Scientist: What surface does this antibody Fv cover on its target, a DUF5615 domain-containing protein from Actinomycetes?

The target sequence is: MKLLLDEMYPSTLSAALKAAGIDATAVGALGLTARSDAEVFATAVAGDHALLTENVADFTRLAAEWIANGNHHPGLLIALSSRFSRRPSGIKPLAAAVKAVVHQQLDDRVVYLRRAV

The starting Fv is: VH: EVQLQESGPSLVKPSQTLSLTCSVTGDSIRALPLSWIRKFPGNKLEYMGYINSLGITKYHPSLKSRISITRDTSKNQYYLQLNSVTTEDTATYYCASRGHAVWGAGTTVTVSS VL: DIVLTQSPATLSVTPGDSVSLSCRASQSISFFLHWYQQKSHESPRLLIKYTSHSSSGIPSRFSGSGSGTDFTLSINSVETEDFGMYFCQQSKKAPATFGGGTKLEIK

A model of the two together, with the target as the first chain:
């Protein structure tokens, strides 16, 4: 699974995901900072990346429109800010939650990440 | 890697139903999204419809009354059914997946008396 | 349905030439435009997706540009294996539609 990290995520998350064997790239590393959500989503799809974001409203709407128009996407992972902190202490739980879904079929799906029990 | 192969009859009579199978092989086989596309004599391509990974189908409006796309995930097979064919349905039929980065070899179907 | 008009219908070139193929949409399709190559007796091959993103394994001499209604496939220094048909396809609005194709042939 290839994963694109939305712009709010720190480089320490990218590093933690890579250490867990997950091919993760940040939006900023692709020069996409300040691009529209539609452009970010399209770039993720074109590069065969699932997208990780905490922006529920915009990206769930885009994903639904994508499917309604007959397009495919590799997956949308939602990390609610009420469940996952972007502070240093939140990085390991978030990486673990991503790792927990990495083997699932994510094509055309929206997955709300859960903290490990 | 994923591989696709179409199979079915090469000749179908007018008014009959055309039935084709797309068989999927490869390393990690899942319920892949799959499209059916056909190429008419004269090099015109038509997107017939798809079935996504969730099992949701969408069809070209001109075919909607006579097309069906289904799958059997236990066999890794996808099916195209086109009812009430005419000579205008003579074409090479392809299945495609992975955002159309992967195509079958195609199967040519002639509709003739 | 969104109509895609490809021009020219036929383009005759010598290997080593650089060429541009045009695809024009009947209404805005934003960036939802894809390019395919099809040689005789072969399946279509995805070259460019979403206007400008190269598909895996596609030579760097192929590039795409444009937006809205006007799109271009560029081939820098045509090679002998590049001769064949080229199609554009939109995925902005269902049903997905293809252009009529451009035949690239040896002069």
């Amino acid at each position: 699974m290839k994963l694109l990290l939305d712009e709010m995520y720190p480089s320490t998350l990218s590093a933690a995901l890579k250490a867990a064997g997950i091919d993760a790239t940040a939006v900023g590393a692709l020069g996409l900072t300040a691009r529209s959500d539609a452009e970010v989503f399209a770039t993720a799809v074109a590069g065969d990346h699932a997208l990780l974001t905490e922006n529920v409203a915009d990206f769930t709407r885009l994903a639904a429109e994508w499917i309604a128009n007959g397009n495919h996407h590799p997956g949308l992972l939602i990390a609610l800010s009420s469940r996952f902190s972007r502070r240093p202490s939140g990085i390991k739980p978030l990486a673990a939650a991503v790792k927990a879904v990495v083997h699932q079929q994510l094509d055309d799906r929206v997955v709300y990440l859960r903290r490990a029990v | 890697e994923v591989q696709l192969q179409e199979s079915g009859p090469s000749l179908v009579k007018p008014s009959q139903t055309l039935s084709l199978t797309c068989s999927v092989t490869g390393d990690s086989i899942r319920a892949l999204p799959l499209s059916w596309i056909r190429k008419f004599p004269g090099n015109k391509l038509e997107y017939m419809g798809y079935i996504n990974s969730l099992g949701i189908t969408k069809y070209h409006p001109s075919l909607k009354s006579r097309i069906s796309i289904t799958r059997d995930t236990s066999k890794n097979q996808y099916y195209l059914q086109l009812n009430s064919v005419t000579t205008e349905d003579t074409a090479t039929y392809y299945c495609a997946s992975r955002g159309h980065a992967v195509w079958g070899a195609g199967t040519t179907v002639t509709v003739s008396s | 349905d969104i109509v895609l008009t490809q021009s020219p219908a036929t383009l005759s070139v010598t290997p080593g030439d650089s060429v541009s193929l045009s695809c024009r949409a009947s209404q805005s399709i934003s960036f939802f435009l894809h390019w395919y190559q099809q040689k005789s007796h072969e399946s279509p091959r995805l070259l460019i997706k979403y206007t400008s993103h190269s598909s895996s394994g596609i030579p760097s001499r192929f590039s795409g540009s444009g937006s809205g209604t006007d799109f271009t496939l560029s081939i820098n220094s045509v090679e002998t294996e590049d001769f064949g048909m080229y199609f554009c396809q939109q995925s902005k609005k269902a049903p997905a539609t293809f252009g009529g194709g451009t035949k690239l042939e040896i002069k």

Colleague: It covers a helical patch around target Val45, Ala46 and Trp66, plus loops bearing Asn71, Asp107 and Asp108. Numbering is sequential along each chain, not by an antibody scheme. All structures and outcomes here are computed predictions about the interface, not measurements. We compare each design with the reference, the best so far.

Scientist: Does heavy-chain Asn52→Lys with Lys58→Asp make the association less stable?

Colleague: Yes, it is predicted to be far less stable. Heavy-chain Asn52 grazes target Ile67 and Asp108, while heavy-chain Lys58 hydrogen-bonds to the target's Ala68 backbone. Aspartate cannot donate such a bond, which may matter, but this design has no reliable pose to inspect.

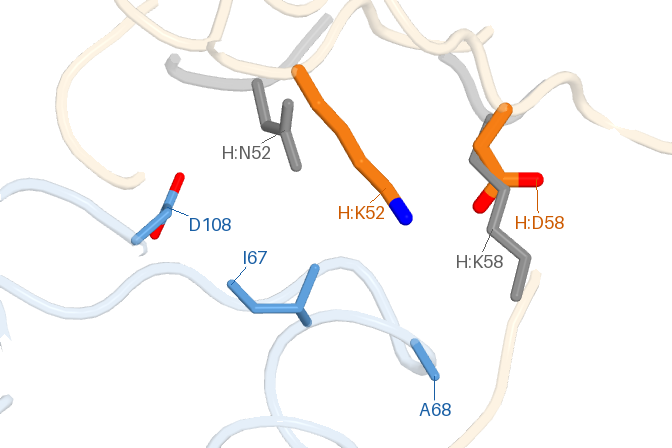
Heavy-chain Asn52→Lys and Lys58→Asp, with old side chains gray, new ones orange, and target Ile67, Ala68 and Asp108 blue. Each close-up shows one of several predicted models, with close polar atoms joined by dashes; only those that persist from model to model count as bonds in the text.

Scientist: What's the verdict on heavy-chain Ser53→Asn with light-chain Tyr50→Phe?

Colleague: Unfavourable, with weaker predicted binding. The serine rests against target Asp107 and hydrogen-bonds to Asp108 through both backbone and side chain. Asparagine instead packs against target Asp108 and bonds to its backbone, while heavy-chain Leu54 leaves target Arg109. Phenylalanine keeps the tyrosine's packing, so the heavy-chain change seems the likelier cause.

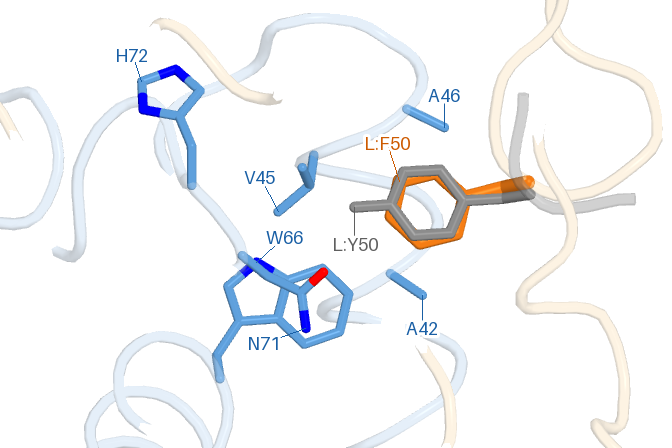
Light-chain Tyr50→Phe beside target Val45, Ala46 and Trp66.

Scientist: Better, worse or a tie for heavy-chain Ser53→Gly with Leu54→Val?

Colleague: Far worse, by prediction. Neither smaller residue keeps steady contact, so their hold on target Asp107, Asp108 and Arg109 disappears. Glycine lacks the hydroxyl and may loosen the loop. A new salt bridge from heavy-chain Arg98 to target Asp107 does not compensate.

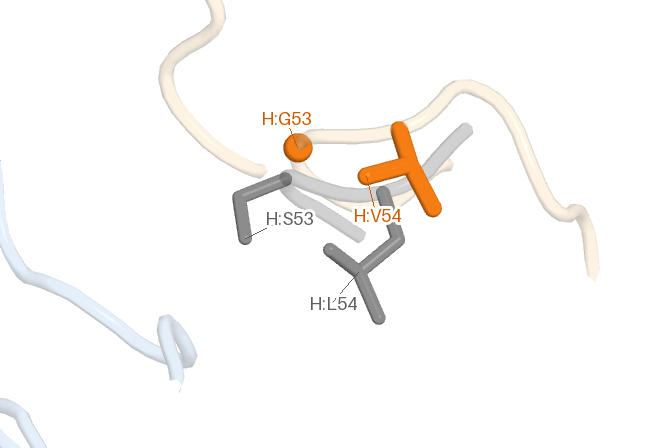
Heavy-chain Ser53→Gly and Leu54→Val, with the old binder overlaid on the new pose.

Scientist: Does heavy-chain Ser53→Lys with light-chain Lys49→Met destabilise the complex?

Colleague: Yes, greatly, in the prediction. No dependable pose emerges. Lysine might seem suited to the target's aspartates, but could be too long for the serine's place. Methionine also cannot reproduce the side-chain hydrogen bond from light-chain Lys49 to the target's Ala46 backbone.

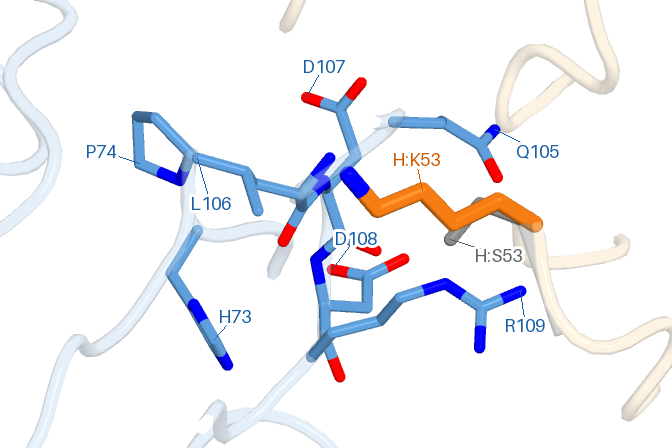
Heavy-chain Ser53→Lys, laid onto the earlier design's pose, near target Asp107, Asp108 and Arg109.

Scientist: How about light-chain Lys49→Arg with Ser91→Tyr?

Colleague: Unfavourable, with much weaker modelled binding. Arginine still touches target Ala46 but loses the bond to its backbone. Tyrosine lies against target Gly70 and Asn71, keeping the serine's backbone bond to Asn71 but not its side-chain bond. Extra bulk seems a poor exchange for well-placed hydrogen bonds.

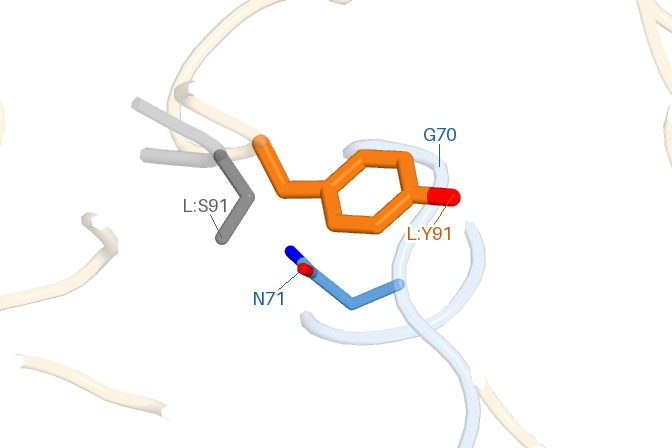
Light-chain Ser91→Tyr beside target Gly70 and Asn71.

Scientist: How would you tag light-chain Phe31→Val with Tyr50→Ile?

Colleague: Worse, as computed. The phenylalanine packs against target Ala42, whereas valine only brushes Ala38 and Glu39. Isoleucine keeps target Val45 and Trp66 but trades Ala46 for Ala42. Branched side chains probably cover this helical face less well than rings.

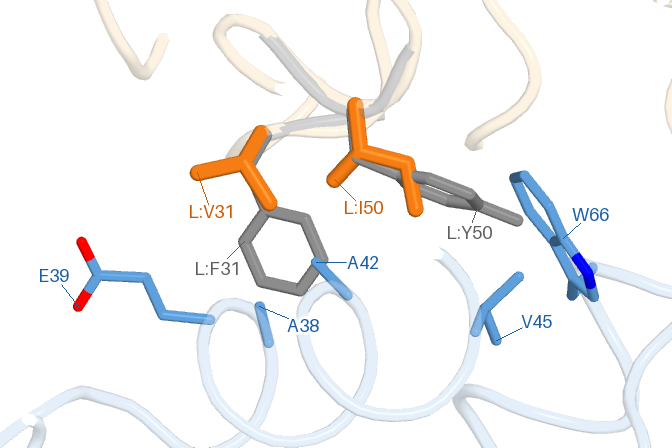
Light-chain Tyr50→Ile and Phe31→Val near target Ala42, Val45 and Trp66, with the old binder overlaid on the new pose.

Scientist: Is association less stable with heavy-chain Arg30→Ser and Leu54→Ile?

Colleague: Yes, predicted stability falls. Serine replaces the arginine's packing against target Gln105 with a backbone hydrogen bond. Isoleucine loses the leucine's contact with target Arg109, suggesting that shape matters there as well as hydrophobicity.

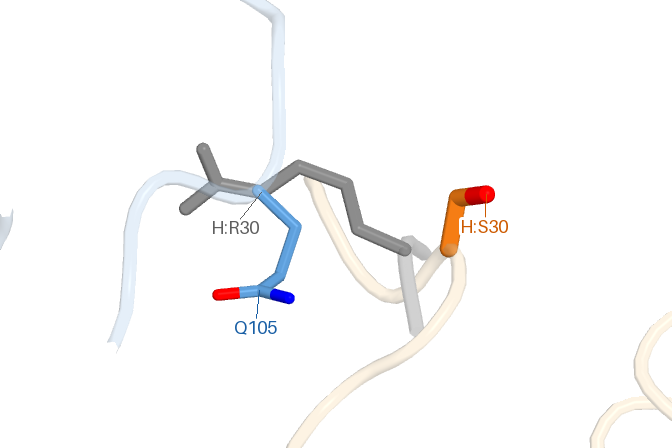
Heavy-chain Arg30→Ser beside target Gln105, with the old binder overlaid on the new pose.

Scientist: Your verdict on heavy-chain Pro33→Ile with light-chain Phe32→Val?

Colleague: Unfavourable: expected binding is far weaker. Isoleucine keeps the proline's contact with target His72 and adds Asp108, but heavy-chain Ser53 loses its bonds to that aspartate, perhaps through crowding. Valine scarcely reaches target Trp66, against which the phenylalanine packs.

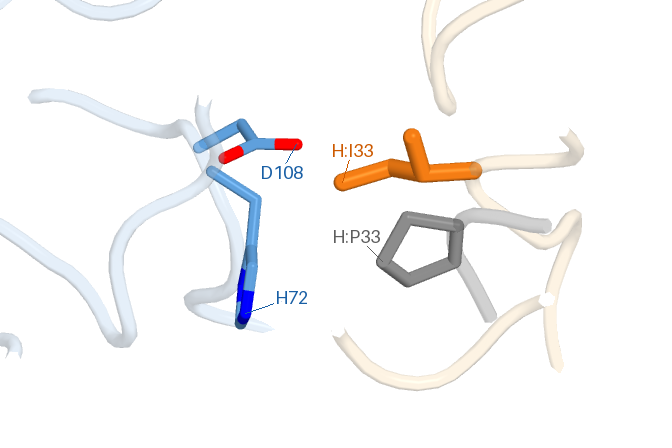
Heavy-chain Pro33→Ile beside target His72 and Asp108.

Scientist: Is light-chain Phe31→Ile with Phe32→Leu better, worse or level?

Colleague: Worse, in the model. Leucine preserves contact with target Trp66, but isoleucine loses target Ala42, and heavy-chain Leu54 slips off target Arg109. Again, hydrophobicity alone seems not to replace the rings.

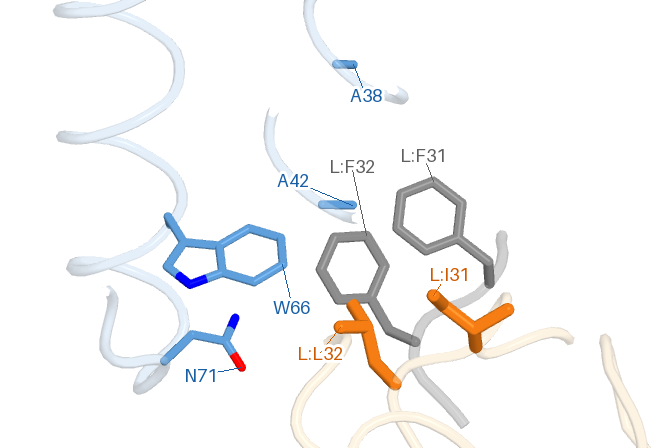
Light-chain Phe31→Ile and Phe32→Leu near target Ala42 and Trp66.

Scientist: Does light-chain Ser91→Asn with Ala94→Phe make the association less stable?

Colleague: No, it is predicted to be more stable, and this design becomes the reference. Asparagine keeps the serine's backbone and side-chain bonds to target Asn71 and adds packing. Phenylalanine rests against target Asn69, which alanine hardly reaches. Both plausibly fill space without sacrificing polar contacts, though neither can be credited alone.

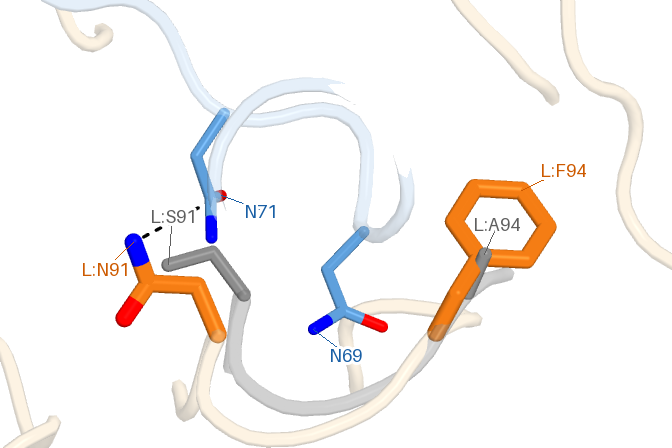
Light-chain Ser91→Asn and Ala94→Phe beside target Asn69 and Asn71.

Scientist: What's the verdict on light-chain Phe31→Gly with Asn91→Thr?

Colleague: Unfavourable, with far weaker predicted binding. In this reference the phenylalanine covers target Ala38, Glu39 and Ala42, all of which glycine abandons. Threonine retains a side-chain bond to target Asn71 but loses the asparagine's backbone bond and packing.

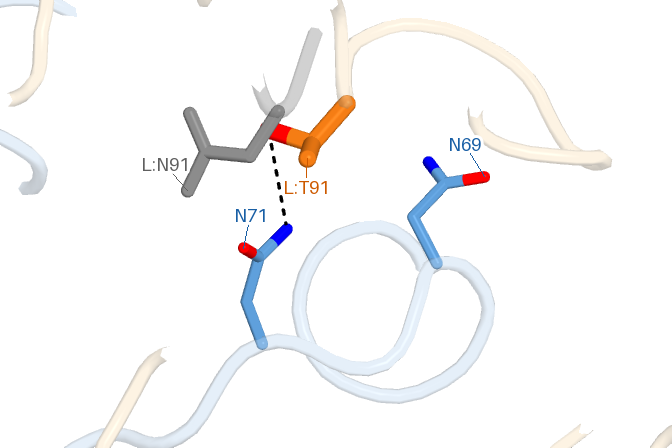
Light-chain Asn91→Thr beside target Asn69 and Asn71.

Scientist: Which tag fits light-chain Asn91→Thr with Phe94→His?

Colleague: Worse, by prediction. Threonine keeps the hydrogen bonding to target Asn71 here, without the packing, and the more polar histidine only skims target Asn69. Heavy-chain Ser53 also loses its bonds to target Asp108, so the cost may be spread across the interface.

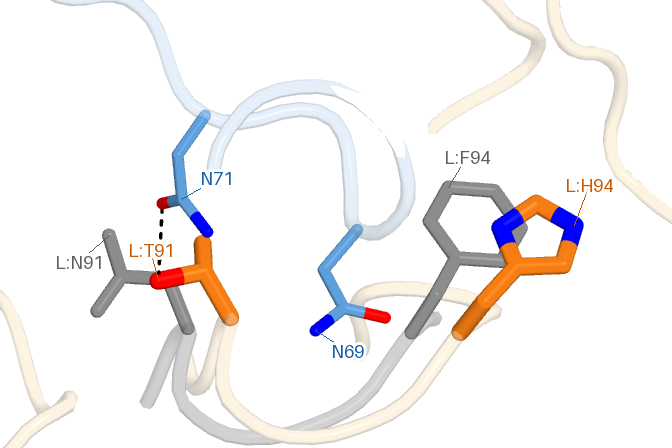
Light-chain Asn91→Thr and Phe94→His beside target Asn69 and Asn71.

Scientist: Does heavy-chain Tyr50→Asn with Gly99→Ser destabilise the complex?

Colleague: No, computed stability rises, and both substitutions join the reference. The tyrosine bonds to the target's backbone at Ile67, while the shorter asparagine does so at Gly70. Serine lightly touches target Val45 and His72, where glycine has no steady contact. Heavy-chain Arg98 also gains a salt bridge to target Asp48, so the surrounding loops may settle more closely.

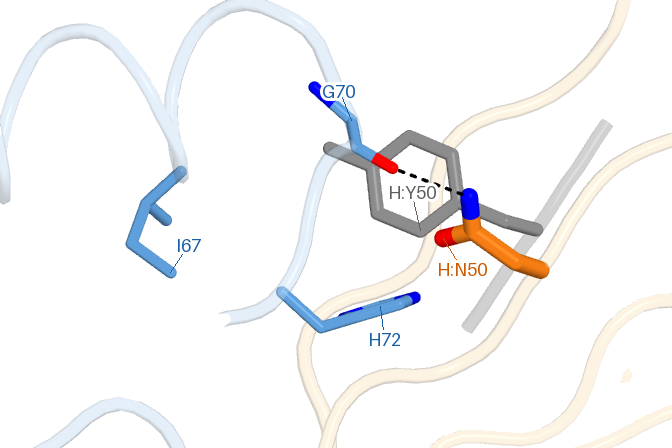
Heavy-chain Tyr50→Asn near target Ile67, Gly70 and His72.

Scientist: How do you judge heavy-chain Ile51→Ala with light-chain Phe31→Trp?

Colleague: Unfavourable, with much weaker modelled binding. Alanine, like the isoleucine, only grazes target His72. Tryptophan, though larger than phenylalanine, keeps target Ala42 but loses Ala38 and Glu39. Salt bridges from heavy-chain Arg30 and Arg98 to target Asp107 and Asp48 also vanish, possibly because the pose shifts or the loops lose support.

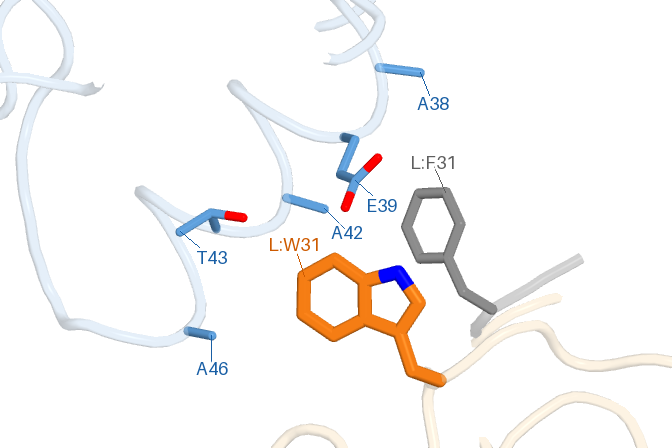
Light-chain Phe31→Trp near target Ala38, Glu39 and Ala42.

Scientist: Better, worse or a tie for light-chain Lys49→Leu with Tyr50→Gln?

Colleague: Far worse, as computed. Leucine touches target Ala46 but cannot supply the lysine's hydrogen bond. The tyrosine spans target Ala42, Val45, Ala46 and Trp66, whereas glutamine merely brushes Ala42 and Trp66. A flexible amide probably suits this nonpolar patch poorly.

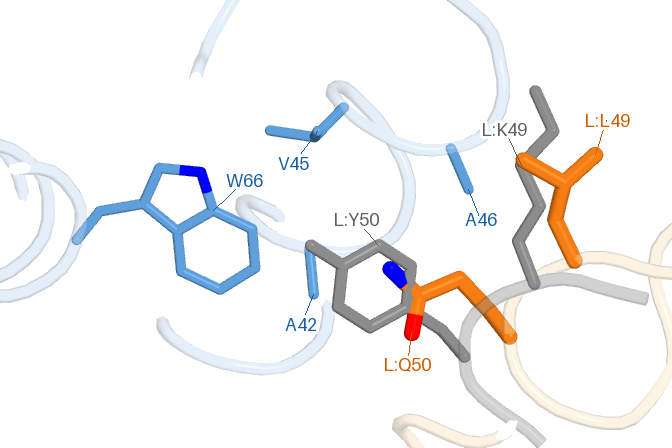
Light-chain Tyr50→Gln and Lys49→Leu near target Ala42, Val45, Ala46 and Trp66.

Scientist: Is association less stable with light-chain Tyr50→Trp and Asn91→Trp?

Colleague: Yes, far less stable in the prediction. Tryptophans may be too bulky to replace the tyrosine on the helical patch and the asparagine against target Asn71, but without a trustworthy pose that remains a guess.

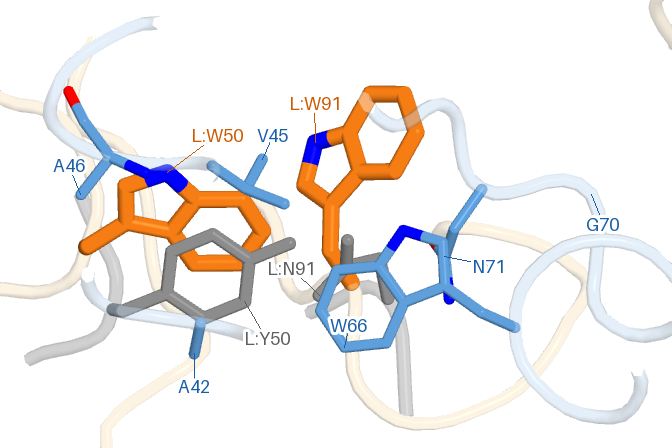
Light-chain Tyr50→Trp and Asn91→Trp near target Val45, Trp66 and Asn71.

Scientist: What's the verdict on heavy-chain Ala101→Asp with light-chain Leu33→Val?

Colleague: Favourable: predicted binding improves, and this becomes the reference. Neither position steadily touches the target before or after, so their contacts don't explain it. Light-chain Tyr50 gains a hydrogen bond to target Trp66, which hints at an indirect effect on loop positioning.

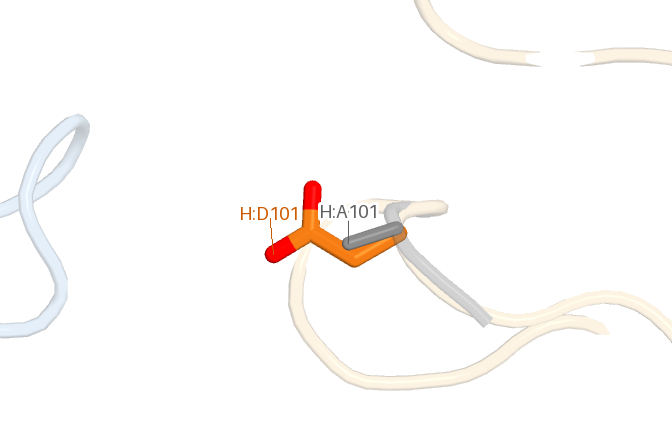
A close-up of heavy-chain Ala101→Asp.

Scientist: Which design is best overall?

Colleague: That one, which is predicted to bind far better than the start. It carries heavy-chain Tyr50→Asn, Gly99→Ser and Ala101→Asp, with light-chain Leu33→Val, Ser91→Asn and Ala94→Phe.

Its sequence is: VH: EVQLQESGPSLVKPSQTLSLTCSVTGDSIRALPLSWIRKFPGNKLEYMGNINSLGITKYHPSLKSRISITRDTSKNQYYLQLNSVTTEDTATYYCASRSHDVWGAGTTVTVSS VL: DIVLTQSPATLSVTPGDSVSLSCRASQSISFFVHWYQQKSHESPRLLIKYTSHSSSGIPSRFSGSGSGTDFTLSINSVETEDFGMYFCQQNKKFPATFGGGTKLEIK

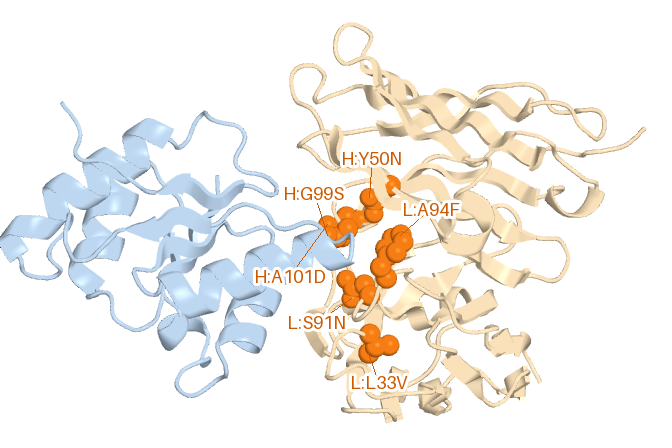
The final complex, with the target pale blue, the binder pale orange and side chains that differ from the start as orange spheres.

Scientist: So what does this target want from a binder?

Colleague: The predictions favour aromatic rings on the helices: light-chain Phe31 over target Ala38, Glu39 and Ala42, light-chain Phe32 and Tyr50 around target Trp66, and light-chain Phe94 on target Asn69.

On the loops, they favour compact hydrogen-bonding residues: light-chain Asn91 at target Asn71, and heavy-chain Asn50, Ser53 and Ser99 at target Gly70, Asp108 and His72 respectively. Alongside these, heavy-chain Arg30, Pro33 and Leu54 meet target Asp107, His72 and Arg109. Light-chain Lys49 and heavy-chain Lys58 supply long donors to the target's backbone.

Every substitution comes paired with another, so individual preferences are inferences. Still, the predictions argue against replacing the light-chain rings with smaller side chains, putting tryptophan at light-chain 31, 50 or 91, or disturbing heavy-chain Ser53, Leu54 and the bonding lysines. They favour adding contact while the grip on target Trp66, Asn71 and Asp108 stays intact.